# A nanobody against a helical DUF3347 protein

The target was a DUF3347 domain-containing protein from Dysgonomonas. Its site lay almost entirely on helices and mixed aromatic and aliphatic side chains with polar and charged ones.

Target sequence: MKRLLILFVAVLGLGASSYAQNDYDVLWVLNNKSTFETVAEYVNATSNQKEYMRAIFYDSIEKLKSALIDNDKEAAEKALFFNLANVRSVLSEKQYRKYLTILNTTINDQQGKYMASK

Starting nanobody (VHH) sequence: EVQLVESGGGVVQPGGSLRLSCAASGFTIGDYIMYWYRQAAGIERELIASISESGITIYVDSVKGRFTISRDNSENTMYLQMNSLRAEDTGLYYCAKPYYDWRRSRSTLDFDLYWGQGTLVTVSS

Predicted complex (target, then binder):
């Protein structure tokens, strides 16, 4: 059994930001077919739940793109909250806690790689 | 003061139709993905339909082709038209608005949903 360890990083816990340090940047990682399938498998999503999640992930990244075009970091944070709130509406409580686990680990891994490259 | 009030439930024979309403106040219904759930006795609430901000609809397989979600932004109201009702459609029907209170703590993600009180649909012969 392969497990992805995900540490959820506090949205406010980051210092002066680059794109690699912002929590909402996880949405770029989630906008990857392989990553999506890994997330769906880890949370044990049904095929109906996957249909909802796929639509939510698409809308999340489109909102992020629009926010970044407008240089609006508040809107970018809201794109992440949009993802979280709507995935919570689709998944059971147990599944959602697994979702938060994999997202947190992904955020922490990205930030660790960024810090190691400086 | 976010409020959601479901109505339109009742008793209907198999094959019948009902139209449910979800009147929203305290927010603009068209700014959110809105959801319909149902709950049969002794079972966890299940998501059955959604409508996005742009009006795109998604249904679970068990209601596709029989249920239609719609929205009237001028009345701040969402609807669920239920046709070809079956006994297994019996339950409490809830509309829901997703919510996260980001002001409380960004390091803790509390998942909240605004729910109405529900409206009972009974499909029986």
């Amino acid at each position: 059994m392969k497990r992805l360890l995900i540490l959820f990083v506090a949205v406010l816990g980051l210092g002066a930001s680059s794109y690699a340090q912002n929590d909402y940047d996880v949405l770029w990682v989630l906008n990857n077919k392989s990553t999506f399938e890994t997330v769906a498998e880890y949370v044990n999503a049904t095929s109906n739940q996957k249909e909802y999640m796929r639509a939510i992930f698409y809308d999340s990244i489109e909102k992020l793109k629009s926010a970044l075009i407008d240089n609006d970091k508040e809107a970018a944070e809201k794109a992440l909250f949009f993802n979280l709130a709507n995935v919570r509406s689709v998944l059971s409580e147990k599944q959602y806690r697994k979702y938060l686990t994999i997202l947190n680990t992904t955020i922490n891994d990205q930030q660790g790689k960024y810090m190691a490259s400086k | 003061e976010v409020q959601l009030v479901e109505s339109g439930g009742g008793v209907v024979q198999p094959g019948g139709s009902l139209r449910l309403s979800c009147a929203a106040s305290g927010f603009t219904i068209g700014d959110y993905i809105m959801y319909w759930y149902r709950q049969a006795a002794g079972i966890e609430r299940e998501l059955i339909a959604s409508i996005s901000e742009s009006g795109i609809t998604i249904y679970v397989d068990s209601v596709k082709g029989r249920f239609t979600i719609s929205r009237d932004n001028s009345e701040n109201t969402m609807y669920l038209q239920m046709n070809s009702l079956r006994a297994e459609d019996t339950g409490l029907y809830y509309c829901a608005k997703p919510y996260y209170d980001w002001r409380r703590s960004r390091s803790t993600l509390d998942f909240d949903l605004y729910w109405g009180q529900g409206t009972l649909v009974t499909v029986s012969s």

Nothing was measured in a lab: the structures and the effect of each change all came from computational prediction. Each mutant was compared with the best design so far, called the template. Residues are numbered sequentially along each chain, without an antibody scheme.

## The surface around target Asn86 and Tyr52

The first mutant carried Y35E in CDR1, where the binder's Tyr35 hydrogen-bonded to target Asn86 and lay against Ser89. Computed binding went down sharply, and the mutant could not be placed reliably on the target. Glutamate probably could not reproduce the reach and packing of the ring, and it brought a charge to a neutral patch.

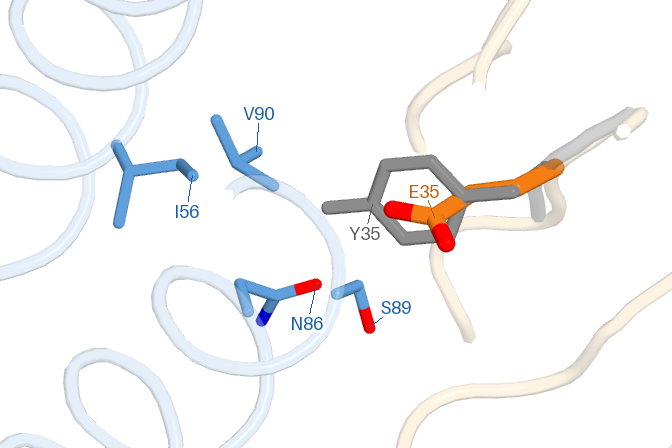
Y35E laid onto the template's pose, with the old side chain in gray, the new one in orange and target Ile56, Asn86, Ser89 and Val90 in blue. Dashes in these pictures mark polar contacts in a single prediction; the text follows the consensus of the predictions, so the two can differ.

S50E and Y100F were made together. The binder's Ser50, in CDR2, rested against target Tyr52, while its Tyr100, in CDR3, only grazed target Phe81. The pair sent computed binding far down and left no trustworthy pose. Crowding by glutamate beside the target's ring was one possible cause, but this mutant could not separate the two substitutions.

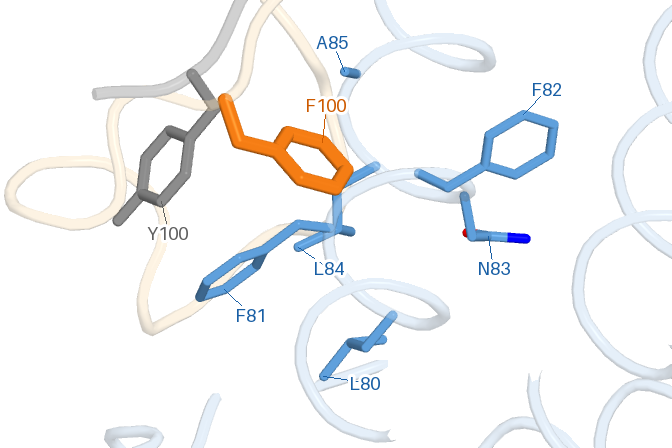
Y100F laid onto the template's pose, with target residues Leu80 to Ala85.

P98Q replaced a CDR3 proline that sat against target Ala85. Computed binding went down. Glutamine still touched Ala85, but the nanobody shifted, so that its Trp102 met target Glu74 and its Val60 left target Asn48. A long, polar side chain may have been hard to accommodate without moving the whole binder.

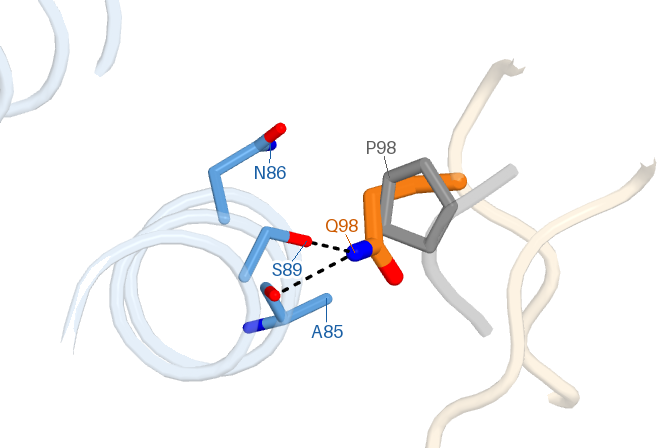
P98Q with target Ala85, Asn86 and Ser89.

## The CDR2 strand and the interface rim

The next mutant combined I58T in CDR2 with S107T in CDR3. The binder's Ile58 lay against target Glu51 and Tyr52, with a backbone hydrogen bond to the latter, and its Ser107 brushed target Phe8. Computed binding went up, and both substitutions entered the template.

Thr58 kept the packing without that hydrogen bond, and Thr107 made no consistent contact. Elsewhere, binder Ile33 gained contact with target Ile56, binder Ser54 met target Tyr58, and the backbone of binder Glu53 bonded to target Asp59. Binder Val60 lost target Asn48. CDR2 seemed to have settled differently along the helix, although this mutant alone could not show which substitution was responsible.

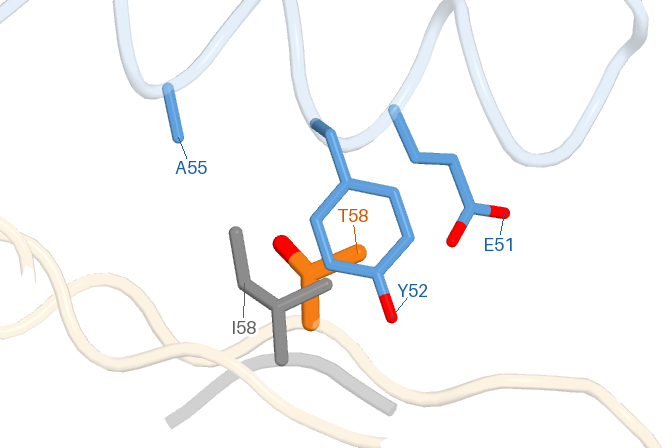
I58T with target Glu51, Tyr52 and Ala55.

T58I then restored isoleucine where the threonine touched target Glu51 and Tyr52, leaving binder Thr107 in place. This brought computed binding down. Isoleucine touched the same two residues, binder Val60 regained target Asn48, and binder Leu109 met target Leu84. However, the binder's Glu53 and Ser54 lost their hydrogen bonds to target Asp59, and Ser54 left target Tyr58. The reversal isolated a benefit of threonine, whose smaller side chain probably let the CDR2 loop sit closer to Asp59.

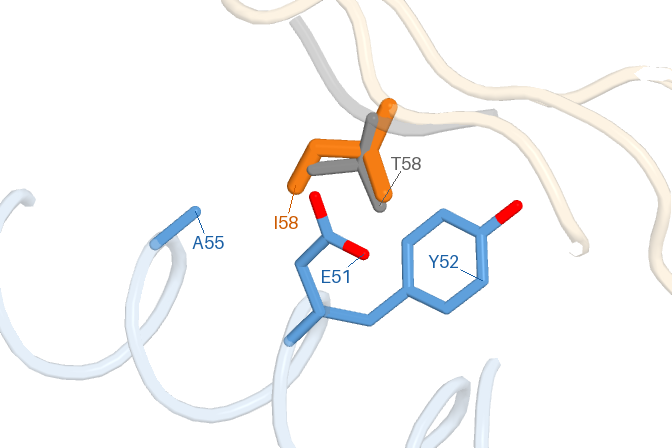
T58I with target Glu51, Tyr52 and Ala55.

Y100G removed a CDR3 ring that had no lasting contact with the target in this template. Computed binding dropped steeply, and no dependable pose emerged. Target contacts did not explain the loss. The tyrosine may have supported the loop's own shape, or glycine may have made the loop too flexible.

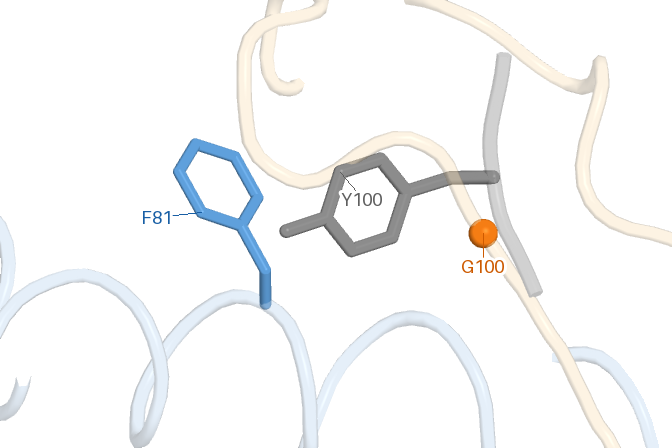
Y100G with target Phe81.

In CDR1, D31L exchanged an aspartate that lightly touched target Lys63 for leucine. Computed binding stayed about level, and the template kept Asp31. Leucine made the same glancing contact, suggesting that this side chain lay too far out for its charge to matter much.

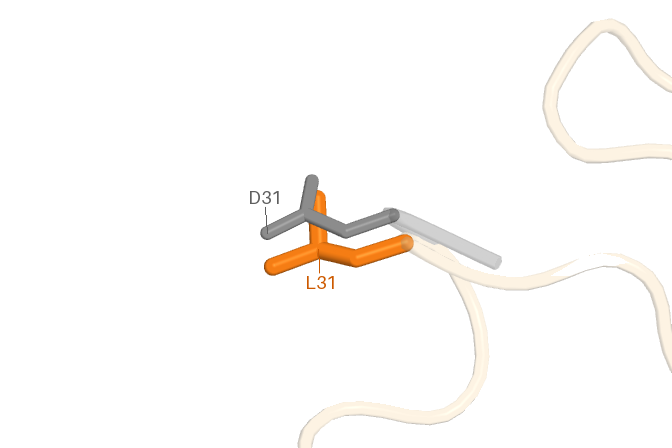
D31L, with no target residue near enough to be drawn.

## The CDR2 serines and the CDR3 hydrophobic patch

S50Y put an aromatic ring in place of the small serine beside target Tyr52. A large fall in computed binding followed, with no reliable placement of the nanobody. Two tyrosines can stack when there is room, but here the target's ring probably already filled the space.

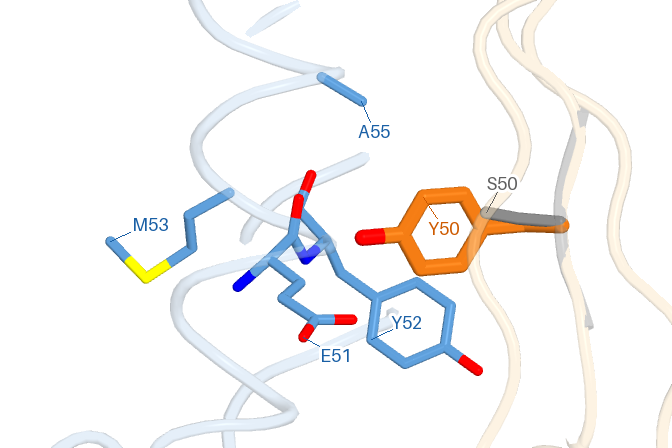
S50Y laid onto the template's pose, with target Glu51, Tyr52, Met53 and Ala55.

L109G and F111L trimmed two CDR3 side chains at once. The binder's Leu109 touched target Leu100, and its Phe111 nestled among target Phe81, Leu84, Ala85, Arg88 and Tyr96. Computed binding went far down. Gly109 only skimmed target Arg88, Tyr96 and Leu100, while Leu111 retained just Ala85 and Arg88. Reduced burial of hydrophobic surface was the likely cause, though the share of each substitution remained unknown.

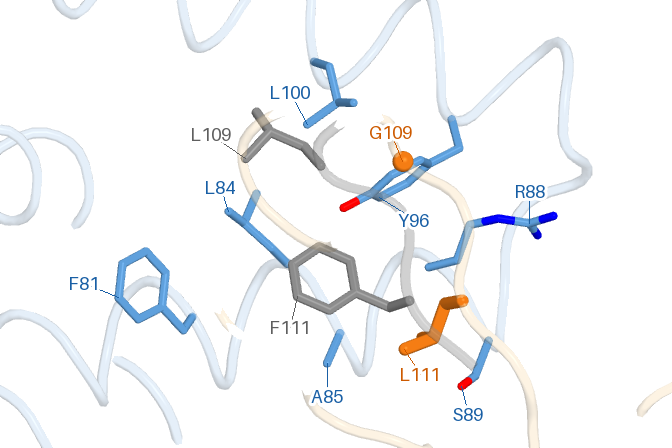
F111L and L109G with target Phe81, Leu84, Ala85, Arg88, Tyr96 and Leu100.

S52D changed a CDR2 serine that hydrogen-bonded to target Asp59. Computed binding fell heavily, and the pose became uncertain. A serine hydroxyl can donate a hydrogen bond to a carboxylate, whereas the new aspartate presumably lost that bond and repelled Asp59 as well.

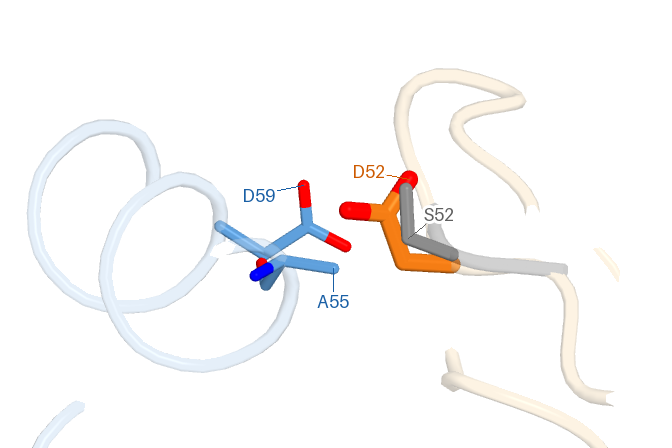
S52D laid onto the template's pose, with target Ala55 and Asp59.

With S50D, the binder serine lying against target Tyr52 became a short acid. This too took computed binding far down, without a credible pose. Glutamate, tyrosine and aspartate had now all accompanied large losses here, the glutamate alongside a second substitution. All are larger than serine and two are charged, which suggested a tight space suited to a small, neutral residue.

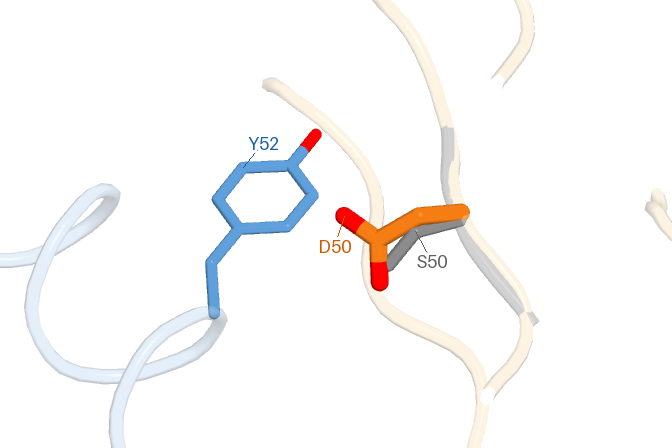
S50D laid onto the template's pose, with target Tyr52.

## The helices bearing target Asp59 and Ala85

T58I was next paired with P98L. The binder's Thr58 contacted target Glu51 and Tyr52, and its Pro98 made only light contact with target Ala85, Asn86 and Ser89 in this template. Computed binding went down. Ile58 additionally reached target Ala55 and Leu98 pressed against Ala85 and Asn86, so extra contact did not ensure a gain. Because T58I had lowered computed binding by itself, the leucine's effect was unresolved.

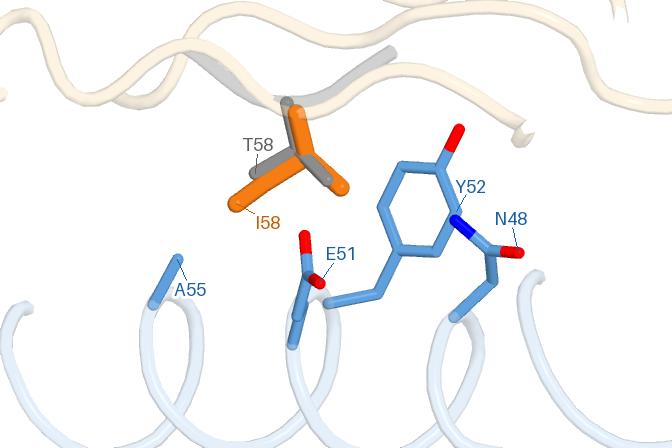
T58I with target Asn48, Glu51, Tyr52 and Ala55.

E53S replaced a CDR2 glutamate that formed a salt bridge with target Lys63. Its backbone bonded to target Asp59, while its carboxylate lay near that residue's negative charge. Computed binding rose, and Ser53 joined the template. The serine kept the backbone bond and added a side-chain hydrogen bond to Asp59. Turning a repulsion into a bond apparently outweighed the lost salt bridge.

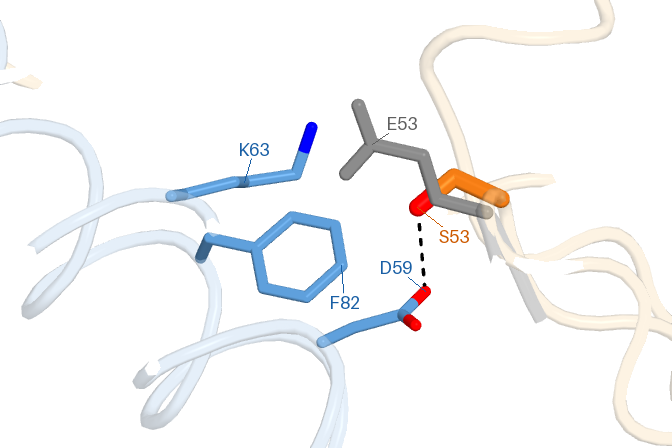
E53S with target Asp59, Lys63 and Phe82.

S53K placed a positive charge at the same position, where serine held target Asp59 through both backbone and hydroxyl. Computed binding went down by a wide margin, and no pose could be trusted. Although lysine complements aspartate in charge, its long side chain may have overshot Asp59 and approached target Lys63. With opposite charges so close together, a short, neutral donor seemed to fit best.

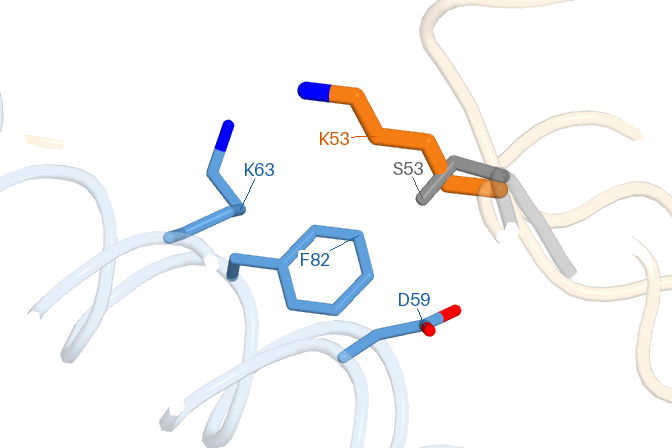
S53K with target Asp59, Lys63 and Phe82.

In CDR1, I33S altered an isoleucine that lay against target Ile56, Phe82 and Asn86. Computed binding declined. The nanobody took a different pose, in which Ser33 hydrogen-bonded to the backbone of target Ala85. The isoleucine's hydrophobic bulk had probably helped hold the earlier orientation.

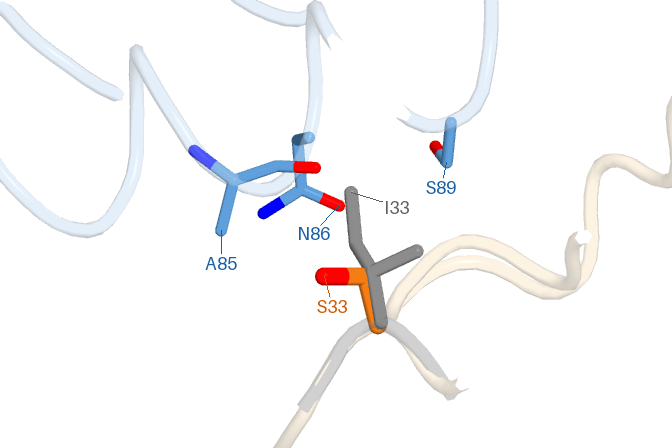
I33S with the old binder laid onto the new pose, beside target Ala85, Asn86 and Ser89.

P98V put valine in place of the CDR3 proline, which now rested on target Ala85 and Asn86. Computed binding went up, and the substitution was kept. Valine touched the same residues, while binder Tyr35 lost its contact with target Ser89, so the contacts offered no clear explanation. A compact, nonpolar side chain may have fitted where glutamine did not, perhaps with a more relaxed backbone than proline allowed.

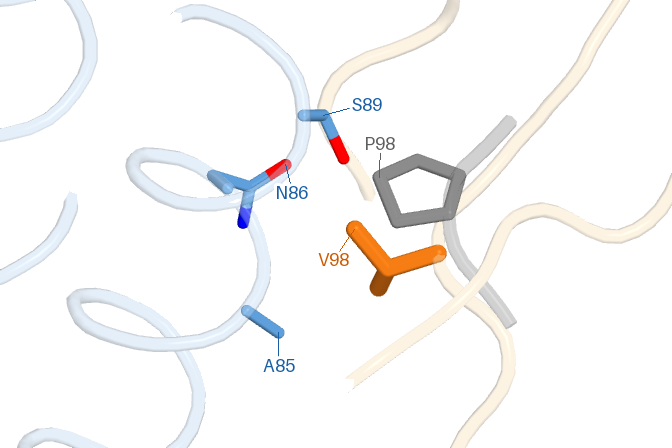
P98V with target Ala85, Asn86 and Ser89.

## The whole interface

The best design carried E53S, I58T, P98V and S107T, and its computed binding stood far above that of the start. S107T was carried along without a demonstrated benefit of its own.

Final sequence: EVQLVESGGGVVQPGGSLRLSCAASGFTIGDYIMYWYRQAAGIERELIASISSSGITTYVDSVKGRFTISRDNSENTMYLQMNSLRAEDTGLYYCAKVYYDWRRSRTTLDFDLYWGQGTLVTVSS

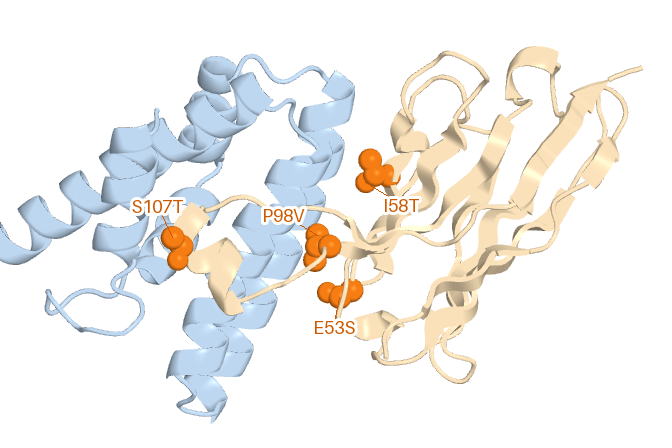
The final complex, with the target in pale blue, the binder in pale orange and the side chains that differ from the start as orange spheres.

The predictions favored hydrophobic bulk against the target helix running through Phe81 and Ala85. Binder Ile33 covered target Ile56 and Phe82, the binder's Leu109 and Phe111 together covered the patch around target Phe81, Leu84 and Leu100, and a compact valine suited binder position 98. Binder Tyr35 supplied a hydrogen bond to target Asn86. Salt bridges from binder Lys64 to target Glu51 and from binder Asp110 to target Arg88 were also modelled, but never tested by substitution.

In CDR2, the predictions favored small, neutral hydroxyl side chains: Ser50 and Thr58 against target Tyr52, and serines at binder positions 52 to 54 bonding to target Asp59. They disfavored bulk or negative charge at binder position 50, an acid at 35 or 52, a long charged side chain at 53 and glutamine at 98. They also argued against shrinking the hydrophobic contacts, and against glycine in place of binder Tyr100, even though that residue hardly met the target.